# Side-chain replacements in a minibinder against a DUF669 domain-containing protein

Our target is a DUF669 domain-containing protein, or possibly one domain of it: MSYELIPHKTIAKVTMTIKKGNHITKEWPDGWATQSKSGTSIYLACEFVILSGEYENRKIWSNIGLHSDNSEKYGEIGRSMIKAILNSARGLHSKDKSLEAEKQRQIKSFADLDNLQVVAEITIKTSGDQPRNEIKTIITPDHAKYSEYMDERSGKFPINYGVAGSQQQSSELTSDEVPF

We start from this 70-residue minibinder: MKEKIIKIFGLKSEEELEEFLKKNTKDGLLEVKDPKKADEVAKVLSEAGAFFISFKHPDGTVSIMYLKDN

Structure prediction before any mutation:
Amino acid sequence: MSYELIPHKTIAKVTMTIKKGNHITKEWPDGWATQSKSGTSIYLACEFVILSGEYENRKIWSNIGLHSDNSEKYGEIGRSMIKAILNSARGLHSKDKSLEAEKQRQIKSFADLDNLQVVAEITIKTSGDQPRNEIKTIITPDHAKYSEYMDERSGKFPINYGVAGSQQQSSELTSDEVPF
Amino acid sequence: MKEKIIKIFGLKSEEELEEFLKKNTKDGLLEVKDPKKADEVAKVLSEAGAFFISFKHPDGTVSIMYLKDN
């Protein structure tokens, strides 16, 4: 099922889930990572579901880069995004460097990121075959209105009111491209 | 933090550290064969407020993914 695009710069509370990629190697042993078709990139294939508001239950697929053979920045951006996700989900100001905040930024595996609720800015990306929604930025307590978005009451997990189909080709990204 | 990592691995300079990291990093993960040294690295990263993830393997080696210049 195709949906109208969510307007550029929409901010919403979302649940992030990770689609297990079954790329299991010594380097990536827990099965959460996905390798691109070309073999040059490793990423987390993430689904973000909007929890409330006009676009409740809408799904956005975005990848979090872990490694690229072609660029160190791909993984650096992805690790920074993971840090922002933890800040957003756990209510940590990005400049808070206290021991308690740094302890809360630690994870034991990528499983700890699955099902986190965060505030995200959604964008429209036009550089592929079709325009698609993408997660632009994770909103953390640094944003003046973070608490309003984060405290917004949400429905239960996705409701299936006949929503079927997907933006499968455009929605399930392969991260052979360096995002910068 | 670099000076502490240099000492943990018995290296003599930042240039040796960069060569060591280049040789021992695959797919963005630093491989540390000695789990005691991996624990020391994790402690240094935690004290510096750096984000990292550790994967312990059955053969006793540890892979570490971390943010540089956090």

Let's look at the site. On one side, a target loop running from K26 to P29 meets binder residues including D27, L29 and E31. On the other, the binder's third strand lies along target R105 to F110, while binder M65, Y66 and L67 meet a target helix around R79. Everything said here about structures and binding comes from computational prediction rather than measurement.

Each step makes one or more replacements in the baseline, meaning the best binder so far, and we keep them only if the variant ranks higher.

1. We begin with L67Y, in the loop after the binder's fourth strand, where leucine rests against target R79 and K83. The replacement is predicted to be harmless, with no gain, so leucine stays. Tyrosine touches target R79 and S80, which suggests there is room for a ring beside this helix.

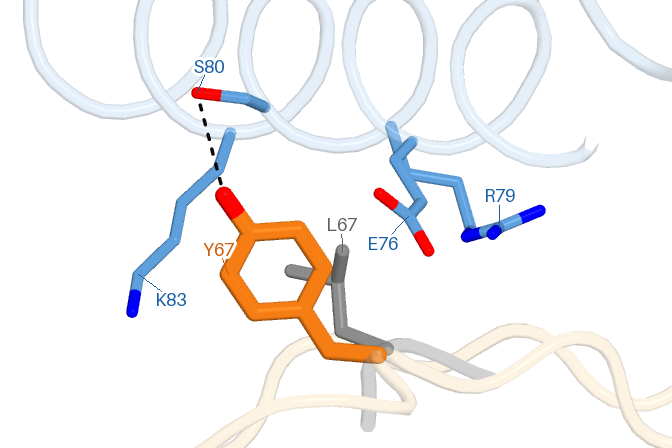
Binder L67Y with target E76, R79, S80 and K83; close-ups show the old side chain in gray, the new one in orange and target residues in blue. Throughout, dashed lines are the polar contacts of just the one model drawn; a bond that most other predictions lack is treated as absent in the text.

2. Next come I5L, D27Q and I53A together. In the binder, I5 in the first helix has no stable target contact, loop residue D27 touches target W28 and H67 near the acidic E27, and strand residue I53 meets target I107. The variant ranks far higher and becomes the baseline. Binder Q27 hydrogen-bonds to target W28, A53 still reaches target I107, and L5 remains off the interface. Relief of charge repulsion or of crowding could contribute, but we cannot credit any one replacement.

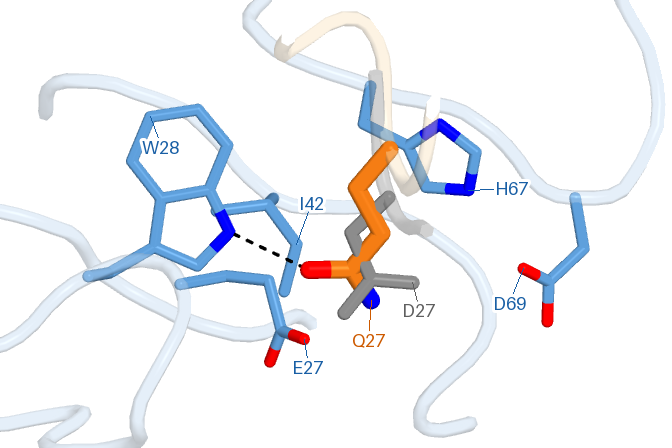
Binder D27Q with target E27, W28, I42, H67 and D69.

3. Now consider F51Y, H57F and L67Y. On the binder's third strand, F51 sits among target I82, K83, L86 and I107, and H57 grazes target K26; binder L67 leans on target R79. This combination underperforms in silico. F57 meets the target's K26 to P29 loop, and Y67 hydrogen-bonds to the backbone of target R105, but Y51 trades its old neighbors for target Q106. Leaving that largely nonpolar pocket may outweigh the additions.

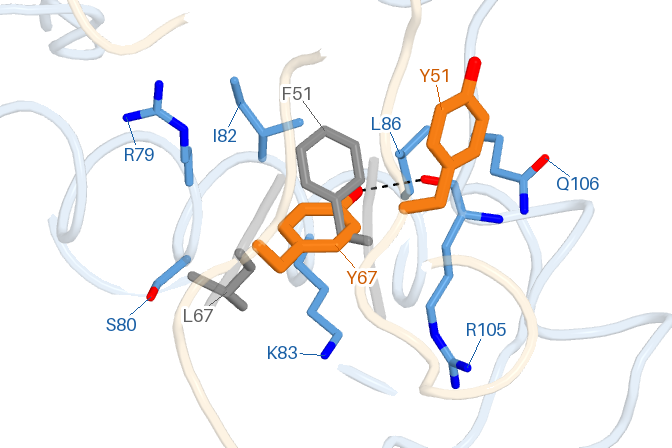
Binder L67Y and F51Y among target residues including R79, K83, L86, R105 and Q106.

4. E31G removes a side chain on the binder's second strand that forms a salt bridge with target K26. The ranking is essentially unchanged, and we keep glutamate. Glycine makes no lasting contact, so the bridge seems to add little, as is common when water competes for charged groups.

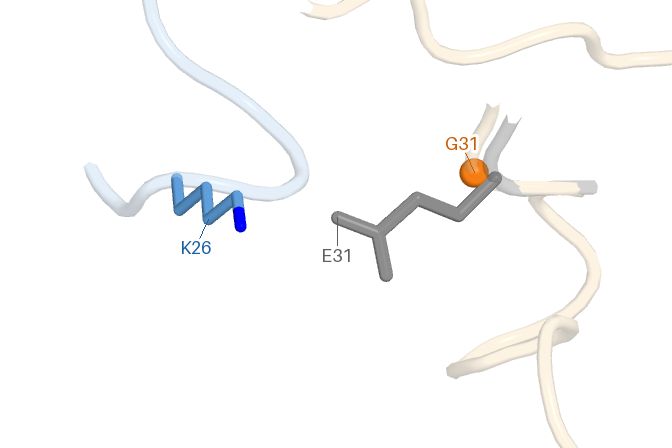
Binder E31G beside target K26.

5. This step combines L29I, E31Q and F55V, all on binder strands. L29 lies against target E27 and W28, E31 pairs with target K26, and F55 rests on target F110. Together they are predicted to impair binding severely. Isoleucine keeps only target W28, glutamine brushes target E27, and valine just reaches target K108 and S109. Since the salt bridge looks dispensable, suspicion falls on the two hydrophobic replacements.

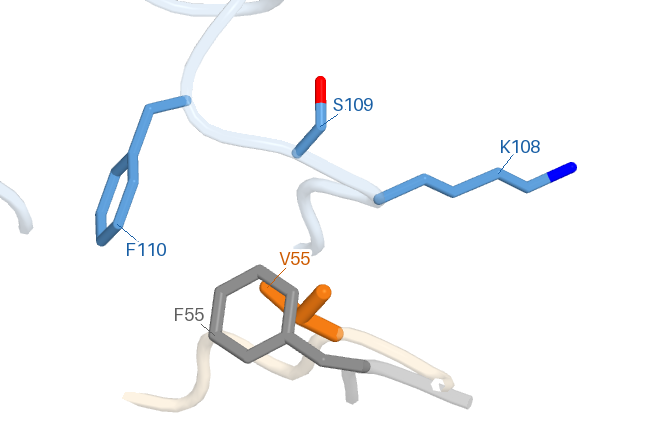
Binder F55V with target K108, S109 and F110.

6. What about L29Y alone, replacing the leucine that touches target E27 and W28? It ranks far lower. Tyrosine retains target W28 but loses E27. Perhaps a long, rigid ring fits against this loop less well than leucine, although that small contact change hardly explains so large a drop.

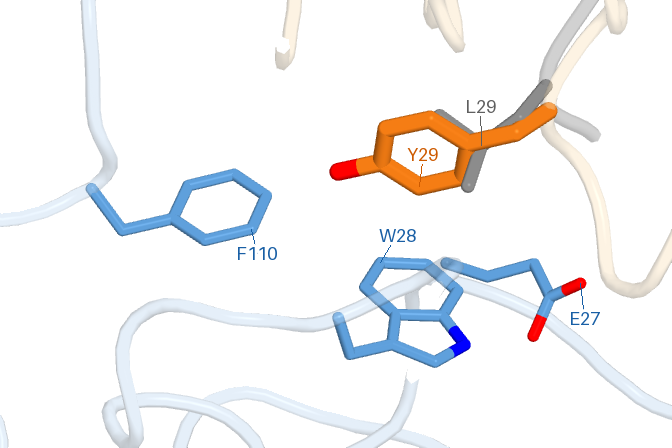
Binder L29Y with target E27, W28 and F110.

7. With F51I, we change only the ring lodged among target I82, K83, L86 and I107. The replacement is predicted to be harmful. Isoleucine touches target K83 and R105 and loses the nonpolar partners. Being hydrophobic is apparently not enough here: a shorter, branched side chain may lack the reach.

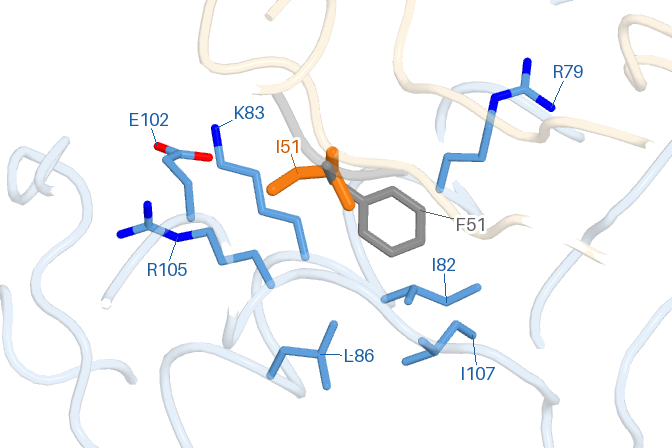
Binder F51I among target residues including I82, K83, L86, R105 and I107.

8. Here we pair Q27D with N70E. Binder Q27 hydrogen-bonds to target W28 and touches H67, while N70, the binder's last residue, skims target K83. The pair underperforms badly in silico. Yet aspartate hydrogen-bonds to target H67 and, through its own backbone, to target R79; glutamate only grazes target K97. The added negative charge may matter, but the contacts offer no clear explanation.

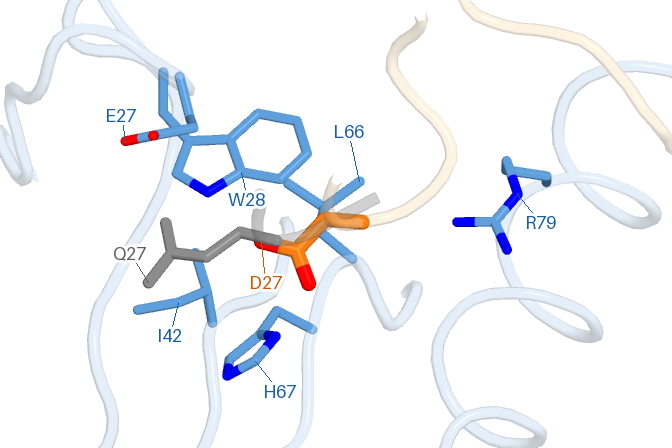
Binder Q27D among target residues including E27, W28, H67 and R79.

9. F55H puts a smaller, more polar ring in place of the phenylalanine that lies on target F110. This is predicted to be very harmful. Histidine meets target P29 instead, and binder E31 loses its salt bridge and ends up near the like-charged target E27. The likely lesson is that position 55 needs a broad nonpolar face against target F110.

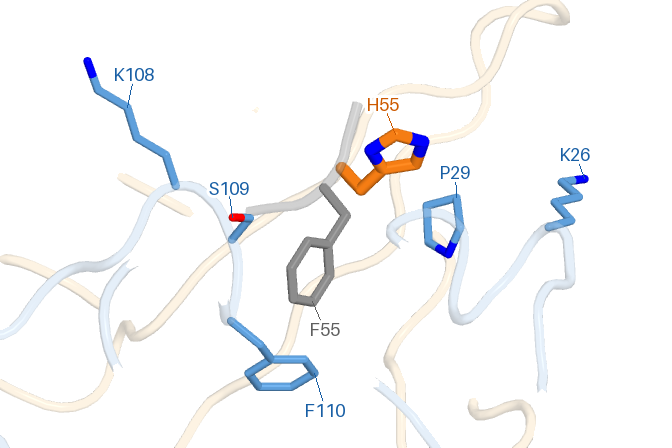
Binder F55H with target K26, P29, K108, S109 and F110.

10. G28P changes a binder loop glycine that makes only glancing contact with target H67 and R79. The variant ranks far lower. No reliable bound arrangement emerges, so we have no new contacts to interpret. Glycine permits backbone angles that proline cannot adopt, and this loop may depend on them.

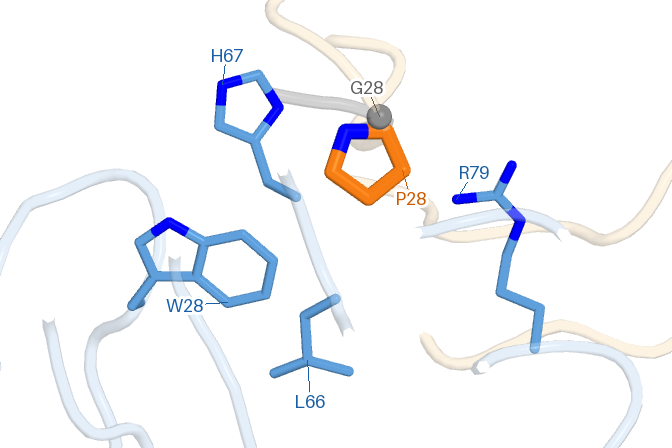
Binder G28P with target W28, L66, H67 and R79.

11. F51W enlarges the binder ring that sits among target I82, K83, L86 and I107. It is predicted to improve binding, and W51 joins the baseline. Tryptophan keeps those neighbors, adds target R79 and R105, and hydrogen-bonds to the backbone of R105. Its wider surface and ring NH plausibly compensate for a hydrogen bond lost between binder S46 and target Q106.

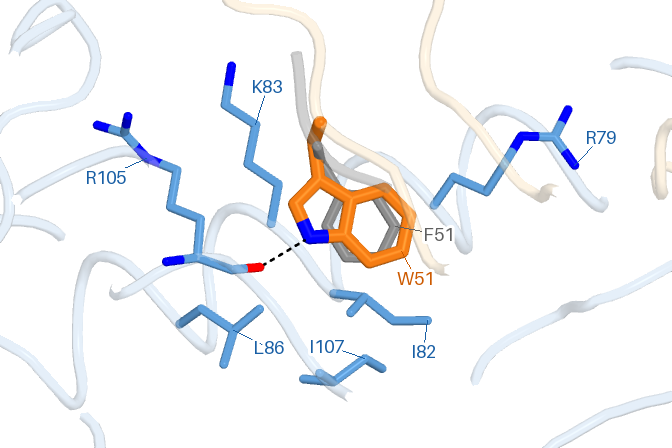
Binder F51W with target R79, I82, K83, L86, R105 and I107.

12. We turn to L67N, at a leucine that now touches target R79, S80 and K83. In silico, the variant underperforms by a wide margin. Asparagine stays against target R79 and hydrogen-bonds to S80, but loses K83. Given that tyrosine is tolerated in step 1, this position probably needs enough nonpolar surface to cover the hydrocarbon stems of arginine and lysine.

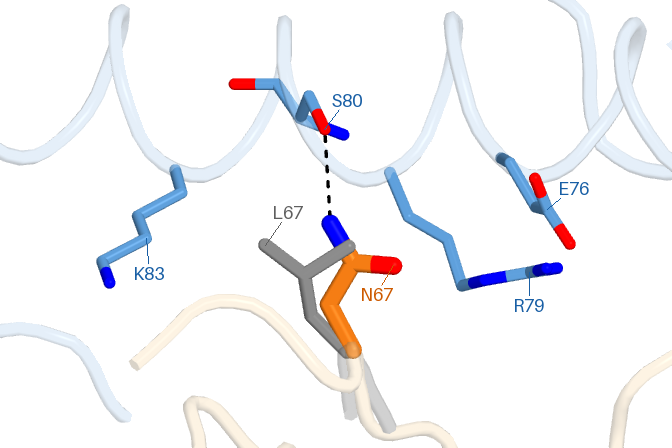
Binder L67N with target E76, R79, S80 and K83.

13. Take A50G and F55E together. Binder loop residue A50 lightly touches target E102, and F55 now lies across target K108, S109 and F110. The pair is predicted to impair binding greatly. Glycine keeps the same faint contact, while glutamate moves to target P29, close to the negatively charged target D30. Lost aromatic packing and repulsion would fit step 9, though a looser loop could also contribute.

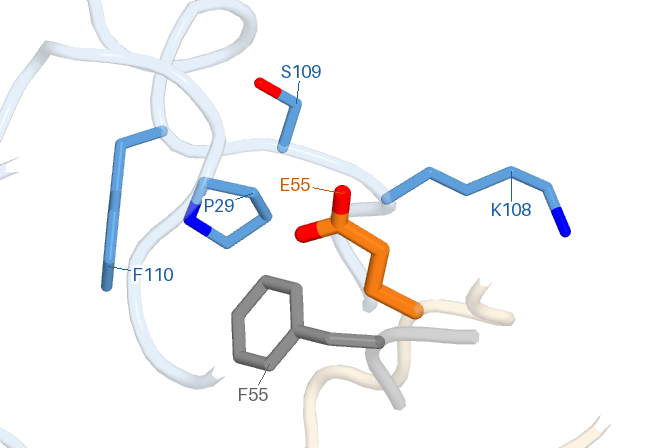
Binder F55E with target P29, K108, S109 and F110.

14. Now we combine Q27D, A50K and W51Y. In the baseline, Q27 hydrogen-bonds to target W28, A50 grazes target E102, and W51 fills the pocket around target L86. This variant ranks far lower. Aspartate repeats its contacts from step 8, lysine finds no stable partner, and tyrosine again leaves the pocket for target Q106. Binder F55 also loses target F110. The vacated pocket is a plausible cause, but it is not isolated here.

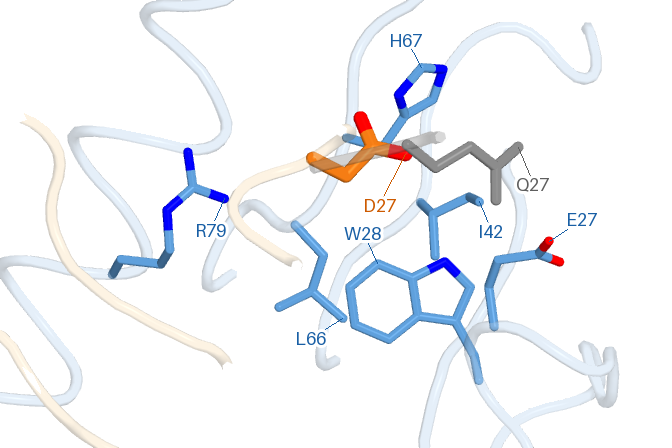
Binder Q27D with target E27, W28, I42, L66, H67 and R79.

15. Y66V sits on the binder's fourth strand, where tyrosine uses its backbone to hydrogen-bond to target R79. The variant outperforms the baseline in silico and takes its place. The binder shifts on the target, and valine meets V178 and F180 in the target's C-terminal tail. Binder M1, K2 and L5 also engage the tail, while W51 loses target R79, I82 and its hydrogen bond to R105. A smaller nonpolar side chain may open room for the tail to settle.

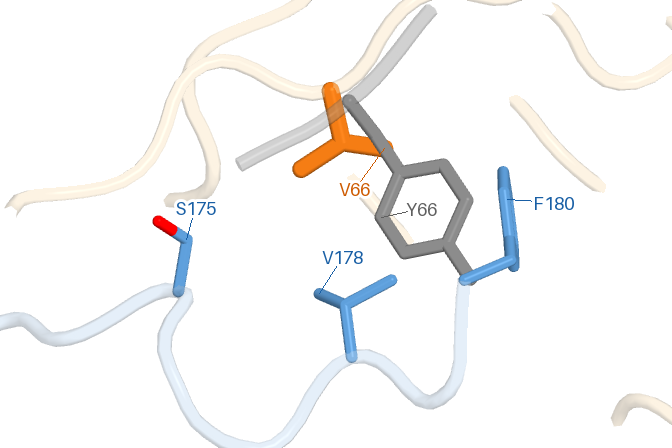
Binder Y66V with target S175, V178 and F180.

16. Q27D and W51F each restore a starting residue. At this point binder Q27 touches target E27 and H67 and hydrogen-bonds to W28, while W51 meets target K83, L86, N87, L92 and R105. The pair is predicted to be helpful, and both are carried forward. Phenylalanine keeps all those neighbors, and aspartate hydrogen-bonds to target H67 and, by its backbone, R79, despite the nearby E27. The shifted interface may no longer need the larger ring, but we cannot separate the two effects.

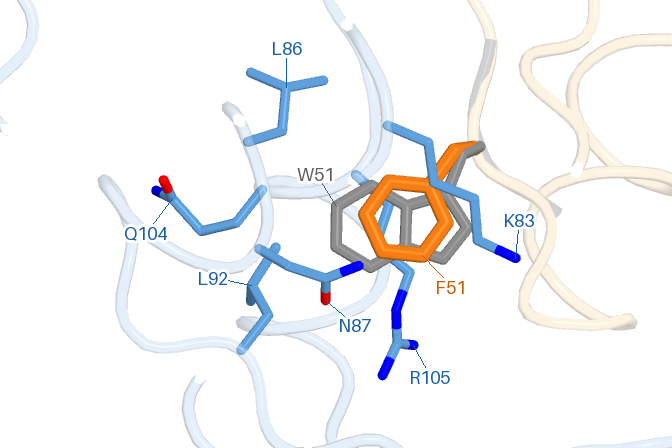
Binder W51F with target K83, L86, N87, L92, Q104 and R105.

17. L30K, V66R and L67K put positive charges at three nonpolar binder positions. L30, on the second strand, touches target F180; V66 meets target V178 and F180; and L67 lies on target R79, I82 and K83. The set is predicted to be severely harmful. The binder can no longer be placed with confidence. Burying charge against the tail, repelling the target's basic residues or disturbing the binder's fold could each be responsible.

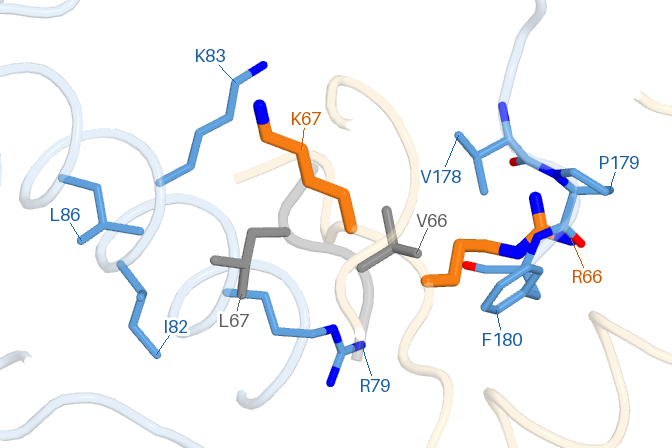
Binder L67K and V66R, laid onto the baseline's pose, among target residues including R79, K83, V178 and F180.

18. S46N changes a serine in the binder's third helix that hydrogen-bonds to target Q106. The variant ranks about level with the baseline, so serine stays. Asparagine preserves the bond and adds a contact with target E102, suggesting that either small polar side chain can serve.

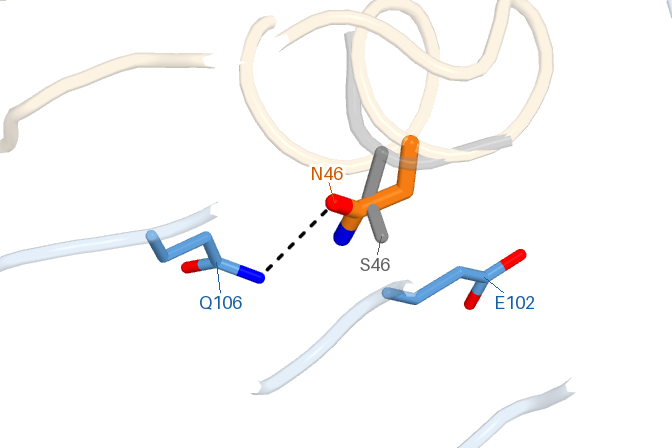
Binder S46N with target E102 and Q106.

The best design overall is the one from step 16: MKEKLIKIFGLKSEEELEEFLKKNTKDGLLEVKDPKKADEVAKVLSEAGAFFASFKHPDGTVSIMVLKDN

It ranks far higher than the start, and its interface is confidently predicted. With positions 27 and 51 restored, it differs from the start only by I5L, I53A and Y66V.

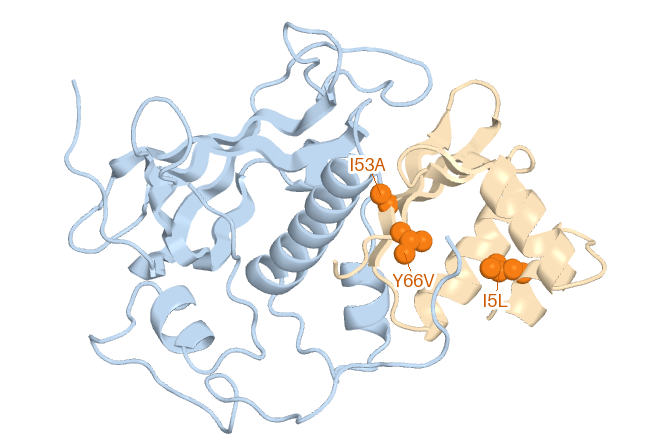
The final complex, with the target in pale blue, the binder in pale orange and the side chains of I5L, I53A and Y66V as orange spheres.

So what does this target want? The predictions favor nonpolar side chains of the right shape. At binder position 51, that means phenylalanine or tryptophan near target K83 and L86, with the choice apparently depending on the surrounding design. They favor phenylalanine at 55 against target F110, leucine at 29 beside target W28, and leucine at 67 along target R79 and K83, where tyrosine is tolerated in the starting design. A compact valine at 66 joins binder L5 and L30 in receiving the target's tail. Alanine suffices at 53, where the flanking binder residues F52 and S54 make backbone hydrogen bonds with target I107.

Polar positions look more negotiable. Binder 46 accepts serine or asparagine, the salt bridge from 31 appears optional, and both aspartate and glutamine at 27 occur in variants that rank higher. The predictions argue against proline at binder 28, tyrosine at 29, isoleucine and probably tyrosine at 51, and small polar or charged replacements at the nonpolar contacts, even when they offer a new hydrogen bond.